Side-chain replacements in an antibody against UPF0223 protein BL05148

A binder to this site on the bacterial UPF0223 protein BL05148 faced a mixed chemical problem. The largely helical surface set acidic and basic side chains among serines and small hydrophobic patches, so covering the nonpolar parts also meant accommodating the charges beside them.

Target sequence: MEEGYQYPMNEDWSTEEAIDVISFFQAVELAYEKGVERDVLMSAYRRFKEIVPGKAEEKKLCSQFEEASDYSPYQAVKKAKEQTEDTKIKM

Starting antibody Fv: VH: QVQLVQSGAEVKKPGSSVKVSCKASGYTFDKFSISWVRQAPGQGLEWMGRILDRFDYKNYAQKFQGRVTITADKSTSTAYMELSSLRSEDTAVYYCARGFIIVRAPANLQYWGQGTTVTVSS VL: QSVLTQPPSASGTPGQRVTISCSGSSSNIGRGVVNWYQQLPGTAPKLLIYDNDYRHRGVPDRFSGSKSGTSASLAISGLQSEDEADYYCAAYDSSTRSGVFGGGIKLTVL

Here is the predicted structure of the unmutated complex.
């Protein structure tokens, strides 16, 4: 593992759920770095919400990620929702 | 721009194996999945399996379990599909496709290769 | 047999609205999302609709998707001659832990 940070984790998730949560945070990273296609980010977010339906836990996980990365999942998803015509989200 | 370029057409004998390559460009290879989908002449699309290379995660359709092997080489941004014990009904166009790196969404396939025709004949 | 069932063909005339159906089960459409693909003759499939009802980039707004229970529909309004193609629904099937496609439906524009 290169230098980096750890993604927020819940030990109750199955392997498949853990992968899909990590994939959402990686889509947020792409948005801040090279940019990410809107459909990739929105699909990853929809799946993330299936795993983490409660607002309190979502805020906790997203805050943990933002503290570690300086990237805001909230701002990335907000931009994706507002920019229906863009093919790429770049923060 | 995202591009998937597949290896050329193949003619194979029953009982042999085929290995099709899929070279990806225009994106960070291990941040997306690669799926393999085939289409026999005059028939529909058939999902074969996929790889999420970053997570060393693979899954195959039950029909192909034991005959299909999907691998990837991040250093060359290339995925491979090998199908063994070929029979005439394996004659098809084989596609690779880039998908979301989401385990529960294996059929979200945004970009497709041009297809590789594999003909199995005696 | 296809896990997702589509009628083999449908037809319409220019300007009409056509609805293309896809039937699945509680192990696939019933608990997940449906995607739709258009395939023109001799070409690779093209993603039209992802996650039930979101249009993929560049897809005209006359294409729309919906899902109800274990069934999904693709609607094409203002039908045009270039819409003549094969259409596939696709989903994740939890019982087989794999992607599945419908059998496809050939849409003819008369």
């Amino acid at each position: 593992m290169e230098e980096g940070y750890q993604y927020p984790m819940n030990e109750d998730w199955s392997t498949e759920e853990a992968i899909d949560v990590i994939s959402f945070f990686q889509a947020v990273e792409l948005a801040y770095e090279k940019g990410v296609e809107r459909d990739v980010l929105m699909s990853a977010y929809r799946r993330f919400k299936e795993i983490v339906p409660g607002k309190a836990e979502e805020k906790k996980l997203c805050s943990q990620f933002e503290e570690a990365s300086d990237y805001s999942p909230y701002q990335a998803v907000k931009k994706a929702k507002e920019q229906t015509e863009d093919t790429k989200i770049k923060m | 721009q995202v591009q998937l370029v597949q290896s050329g057409a193949e003619v194979k004998k029953p009982g042999s194996s085929v290995k099709v390559s899929c070279k990806a460009s225009g994106y960070t290879f291990d941040k997306f999945s690669i799926s393999w989908v085939r289409q026999a002449p005059g028939q529909g699309l058939e999902w074969m399996g996929r790889i999420l290379d970053r997570f060393d995660y693979k899954n195959y359709a039950q029909k192909f379990q034991g005959r299909v092997t999907i691998t990837a080489d991040k250093s060359t941004s290339t995925a491979y599909m090998e199908l063994s014990s070929l029979r005439s009904e394996d004659t098809a166009v084989y596609y690779c496709a880039r998908g979301f790196i989401i385990v529960r969404a294996p059929a979200n396939l945004q970009y497709w290769g041009q297809g590789t025709t594999v003909t199995v004949s005696s | 047999q296809s896990v997702l069932t589509q009628p083999p063909s449908a037809s319409g005339t220019p300007g009409q609205r056509v609805t293309i159906s896809c039937s699945g089960s509680s192990s696939n459409i019933g608990r997940g999302v449906v995607n739709w693909y258009q395939q023109l003759p001799g070409t690779a499939p093209k993603l039209l609709i992802y996650d039930n009802d979101y249009r993929h980039r560049g897809v005209p707004d006359r294409f729309s998707g919906s899902k109800s229970g274990t069934s999904a529909s693709l609607a094409i309004s203002g039908l045009q001659s270039e819409d003549e193609a094969d259409y596939y629904c696709a989903a994740y099937d939890s019982s087989t832990r794999s992607g599945v496609f419908g059998g496809g439906i050939k849409l003819t524009v008369l």

All structures and outcomes here were computed, and no affinity was measured. Residues are numbered sequentially along each chain, without an antibody numbering scheme. Each mutant was made from, and compared with, the best design so far, called the template.

1. When heavy-chain F100R and light-chain Y50N and R57T were applied, binding was predicted to weaken sharply. In the template, F100 of CDR-H3 lay against target V40, framework residue Y50 against target D39, and R57 against target T87. The mutant could not be placed reliably on the target. Putting a charge beside valine may have been costly, but the three replacements could not be judged separately.

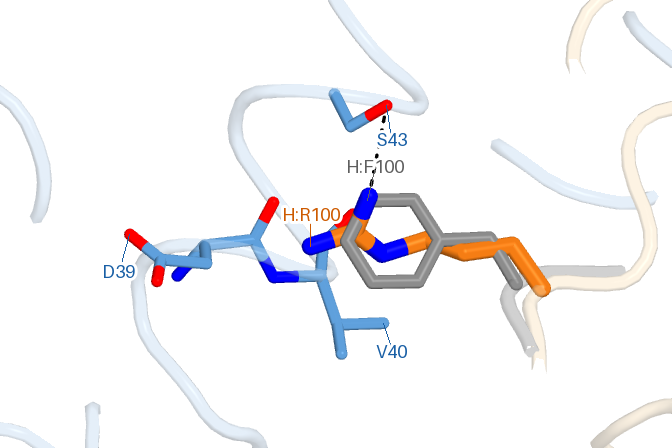
Heavy-chain F100R near target D39, V40 and S43, with the old side chain gray, the new one orange and target residues blue. These views use one predicted model apiece and draw its polar contacts as dashes; only those that persist from model to model count as bonds in the text.

2. My read on heavy-chain R98L and F100K with light-chain Y50K: probably a large loss in predicted affinity. R98 had formed a salt bridge with target E37, which leucine could not supply, and both aromatic rings gave way to flexible, charged lysines. Any of these changes could have mattered, and the new contacts were too uncertain to interpret.

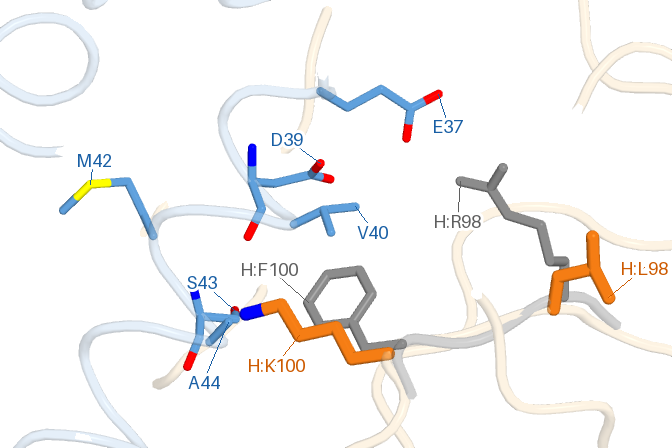
Heavy-chain F100K and R98L, overlaid on the template's pose, near target E37, D39 and V40.

3. In the light-chain D51E mutant, modelled binding was preserved. D51, in CDR-L2, had made a hydrogen bond to target S43 and a salt bridge with target R46. The longer glutamate kept both, though it gave up packing and a backbone hydrogen bond with R46, and heavy-chain Y57 lost its hydrogen bond to target E16. Retaining the carboxylate apparently sufficed. With no clear advantage to glutamate, the template kept D51.

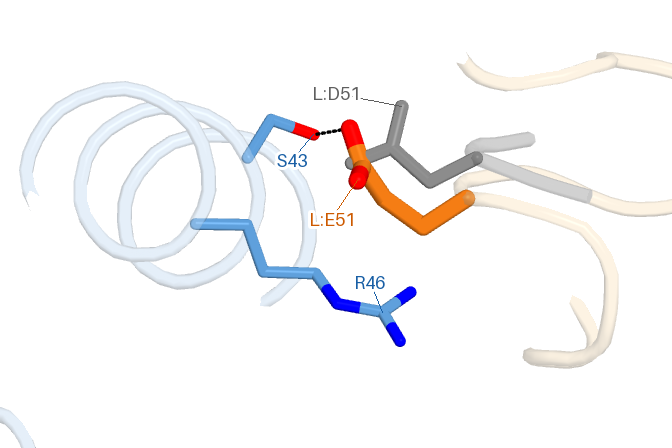
Light-chain D51E beside target S43 and R46.

4. The heavy-chain I101L mutant was predicted to form a tighter complex than the template did. This CDR-H3 position kept its backbone hydrogen bond to target S23 but no longer packed against that serine, while heavy-chain R54 gained a hydrogen bond to target Q26. Moving the side-chain branch may have let the loops settle differently, although the contacts explained the gain only partly. I101L entered the template.

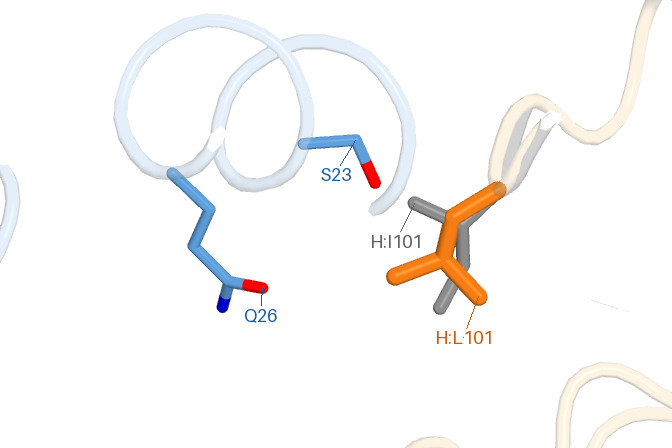
Heavy-chain I101L with target S23 and Q26.

5. As a result of heavy-chain V103K, much of the predicted affinity was lost. This CDR-H3 valine had nestled against target E16, I19 and D20, with a backbone hydrogen bond to D20. Lysine might have seemed a good partner for those acids, yet no dependable binding arrangement emerged. The spot probably needed a compact side chain that could lie against I19 and keep the backbone close.

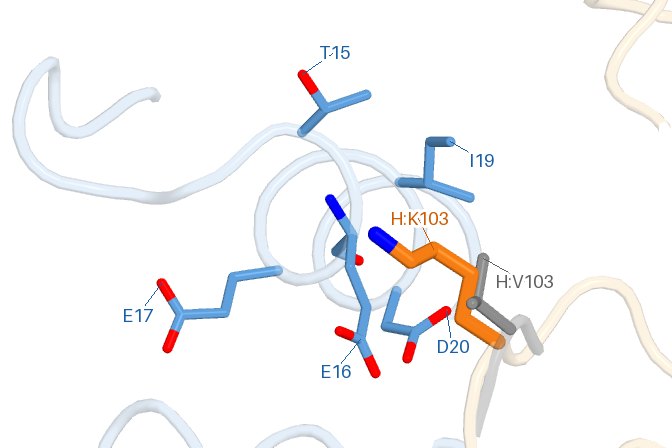
Heavy-chain V103K, overlaid on the template's pose, near target E16, I19 and D20.

6. Carrying heavy-chain K31Q and V103K and light-chain R57K, the binder was severely impaired in computed binding. In the current template, K31 touched target L30, while R57 made a salt bridge with target E37 and a backbone hydrogen bond with target D86. The mutant's position on the target was unresolved. V103K had been damaging alone and could account for the result, leaving the other replacements unjudged.

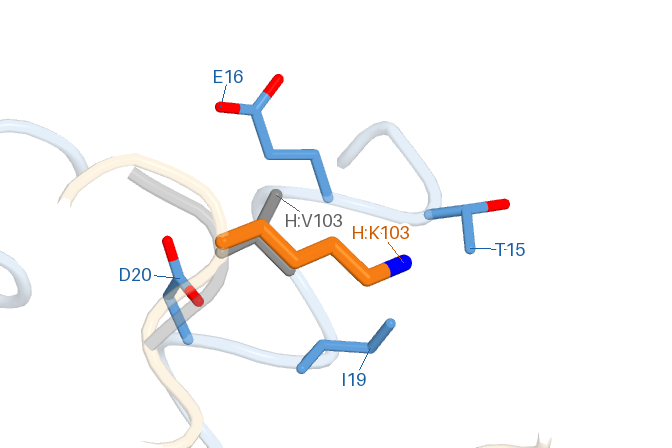
Heavy-chain V103K, set in the template's pose, beside target T15, E16, I19 and D20.

7. When light-chain D51K was applied, the hold on the target was expected to weaken greatly. The acid that had paired with target R46 and hydrogen-bonded to target S43 became a positive group. No trustworthy complex was obtained, but a lost salt bridge and repulsion from R46 would explain why glutamate was tolerated and lysine was not.

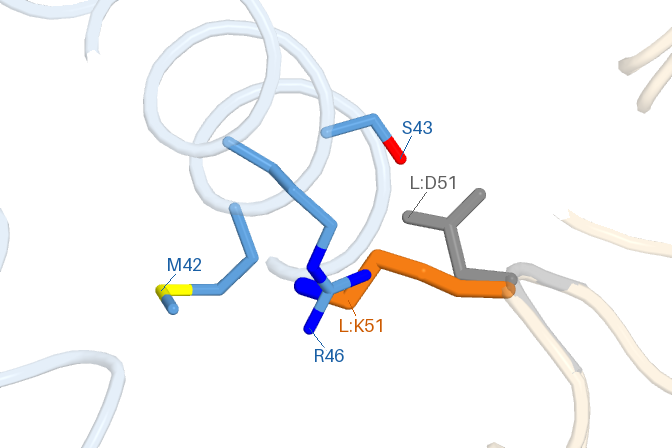
Light-chain D51K, overlaid on the template's pose, near target M42, S43 and R46.

8. My read on heavy-chain T28Q and N108Q with light-chain D51S: probably a steep fall in modelled affinity. T28 and N108 had only grazed target K34 and S43, respectively, whereas D51 held the salt bridge with target R46. Removing that charge was the likeliest cause, in line with the other mutants at this position, though D51S was not tested alone and the new geometry was uncertain.

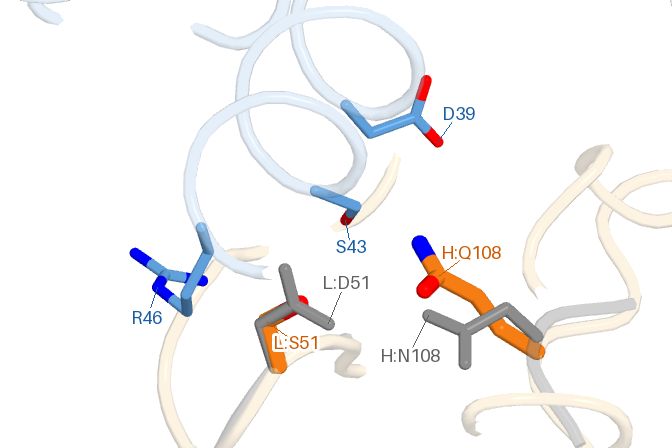
Light-chain D51S and heavy-chain N108Q, set in the template's pose, near target D39, S43 and R46.

9. In the mutant with heavy-chain T28V, Y57P and F100L, predicted binding stayed about level. V28 remained peripheral, and proline gave up the contact of Y57 with target I19. Leucine still covered target V40 but did not reach D39 and S43 as F100 had in this template. Elsewhere, heavy-chain N108 gained a hydrogen bond to target S43, while heavy-chain Q110 lost those to target E37 and D39. Gains and losses may have cancelled, and the template stood.

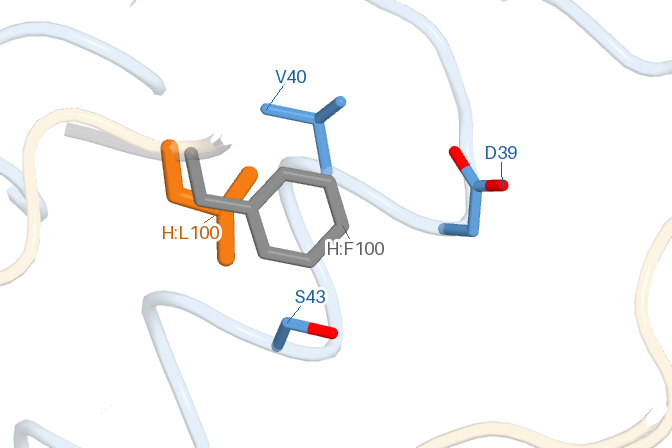
Heavy-chain F100L with target D39, V40 and S43.

10. The complex bearing heavy-chain K31S and D53P and light-chain H56F was computed to be about as tight as the template's. In CDR-H1, serine traded packing against target L30 for a hydrogen bond to target Q26. Position 53 made no lasting contact in either form. F56 only brushed target D39, to which histidine had hydrogen-bonded, and heavy-chain Y111 lost its hydrogen bond to target E37. These exchanges appeared to balance, and none was retained.

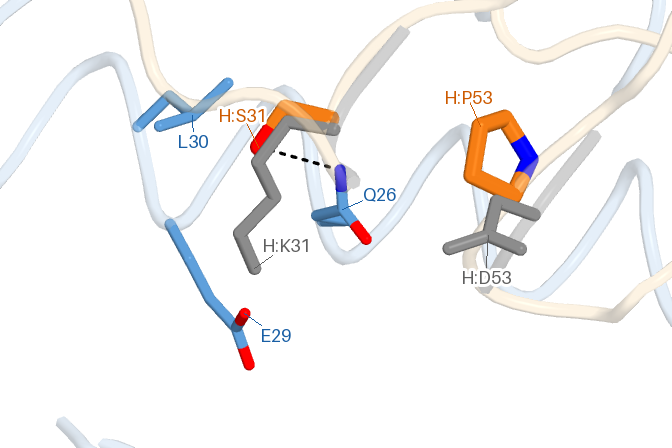
Heavy-chain K31S and D53P with target Q26, E29 and L30.

11. As a result of heavy-chain F100Y, predicted affinity was gained. Tyrosine preserved the ring's packing against target D39, V40 and S43 and added a hydrogen bond to D39, while light-chain H56 lost its own bond to that aspartate. A ring bearing a hydroxyl plausibly suited a spot where a hydrophobic residue adjoined an acid. F100Y joined I101L in the template.

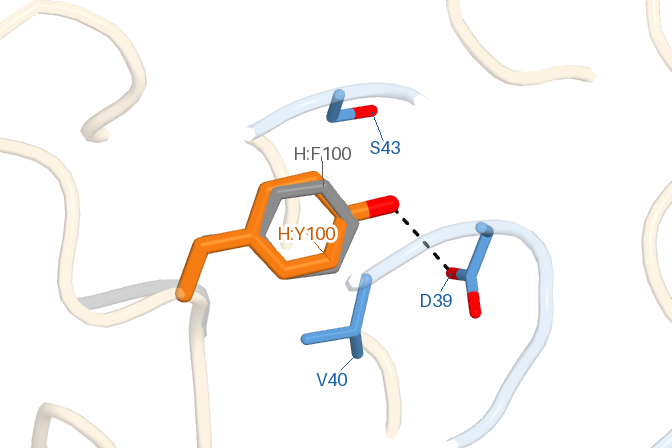
Heavy-chain F100Y beside target D39, V40 and S43.

12. Carrying heavy-chain Y57S, the binder was heavily impaired in modelled binding. This CDR-H2 tyrosine had rested on target E16 and I19 and hydrogen-bonded to E16, whereas the short serine made no stable contact. Heavy-chain V103 also lost packing against target D20, and light-chain Y50 and R57 lost hydrogen bonds to the target. Yet Y57P had been tolerated alongside other replacements in an earlier template, so the cost of removing the ring probably depended on its substitute or its surroundings.

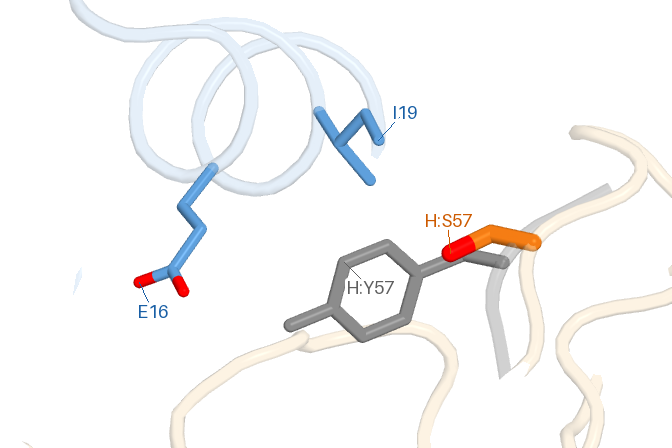
Heavy-chain Y57S with target E16 and I19.

13. When light-chain R97K was applied, binding was predicted to persist essentially unchanged. The CDR-L3 arginine had formed a salt bridge with target E16, while lysine, despite its equal charge, found no consistent partner. That bridge apparently contributed little, as is common for ion pairs that compete with water. The template was left as it was.

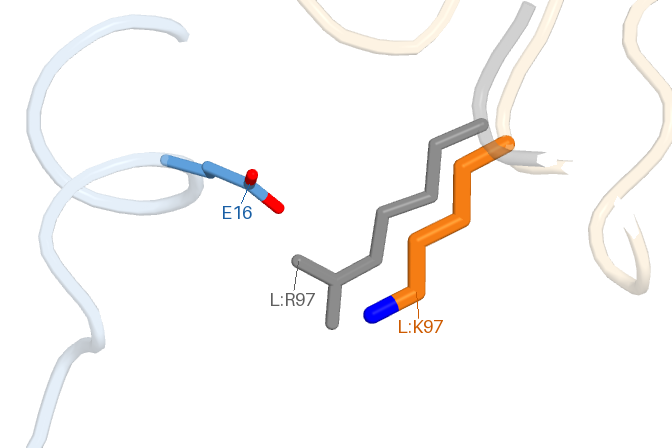
Light-chain R97K with target E16.

14. My read on heavy-chain I102Y: probably a major loss in computed affinity. The CDR-H3 isoleucine had fitted against target S43, A44 and R47. Tyrosine kept those neighbors, reached target D20 and added hydrogen bonding to S43. However, light-chain D51 lost its salt bridge with target R46, and light-chain Y50 lost contact with target D86. The bulkier ring may have won local contacts at the expense of the light chain's fit.

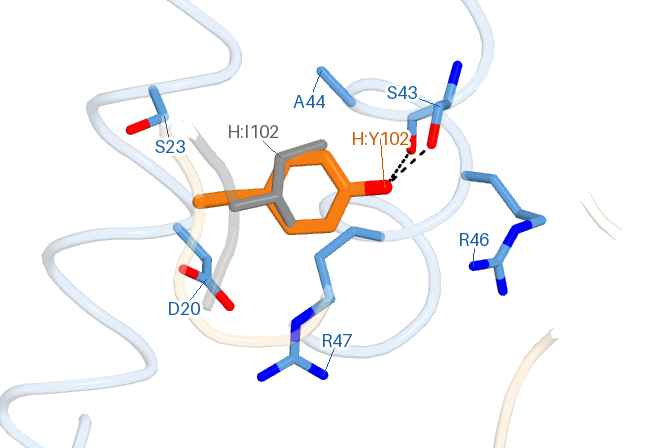
Heavy-chain I102Y among target D20, S43, A44, R46 and R47.

15. In the mutant with heavy-chain D56G and A105L and light-chain R97K, predicted binding was enhanced. Leucine in CDR-H3 reached target S43, where alanine had made no regular contact. Heavy-chain I102 shifted its packing from target S43 to D20, which heavy-chain V103 no longer packed against. Position 56 stayed out of steady contact, and K97 again lacked the bridge to target E16. Since R97K alone had been neutral, the gain may have come from leucine's reach, glycine's effect on CDR-H2, or the combination. All three replacements were kept.

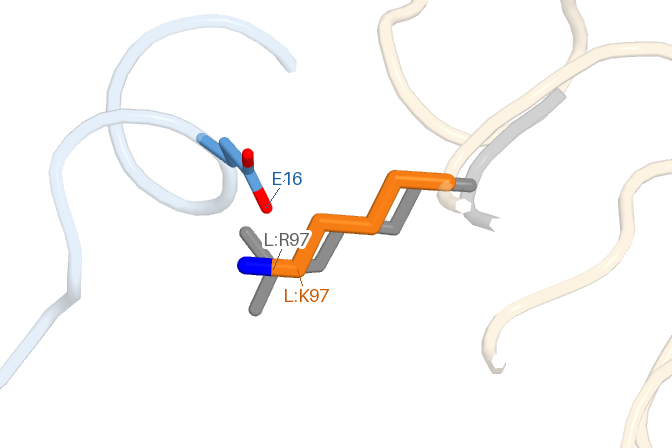
Light-chain R97K shown alongside target E16.

The best design overall was mutant 15, which carried heavy-chain D56G, F100Y, I101L and A105L with light-chain R97K. It was predicted to bind far better than the starting antibody.

Final sequence: VH: QVQLVQSGAEVKKPGSSVKVSCKASGYTFDKFSISWVRQAPGQGLEWMGRILDRFGYKNYAQKFQGRVTITADKSTSTAYMELSSLRSEDTAVYYCARGYLIVRLPANLQYWGQGTTVTVSS VL: QSVLTQPPSASGTPGQRVTISCSGSSSNIGRGVVNWYQQLPGTAPKLLIYDNDYRHRGVPDRFSGSKSGTSASLAISGLQSEDEADYYCAAYDSSTKSGVFGGGIKLTVL

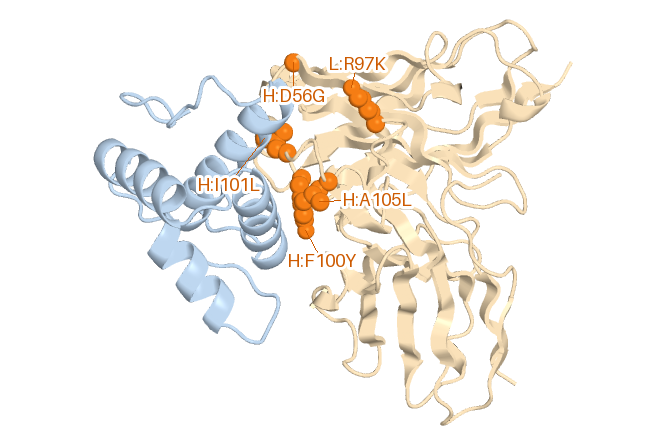
The whole final complex, with the target pale blue, the binder pale orange and side chains that differ from the start as orange spheres.

For this target, the predictions favored an interface centered on heavy-chain CDR-H3: tyrosine at 100 to cover target V40 and bond to D39, leucine at 101, and modestly sized aliphatic residues at 102 and 103, with backbone hydrogen bonds to target S23 and D20. On either side, they favored an acid at light-chain 51 facing target R46, and heavy-chain Y57 against target E16 and I19, although one combination managed without that ring. Heavy-chain G56 and L105 were supported only as part of a group, and the salt bridge from light-chain 97 appeared dispensable.

The predictions disfavored lysine at heavy-chain 103 or light-chain 51, tyrosine at heavy-chain 102 and serine at heavy-chain 57. Combinations that put a positive charge at heavy-chain 100 while replacing light-chain Y50 also fared poorly. Added contacts appeared most useful when they left the neighboring backbone hydrogen bonds and the pairing with target R46 intact.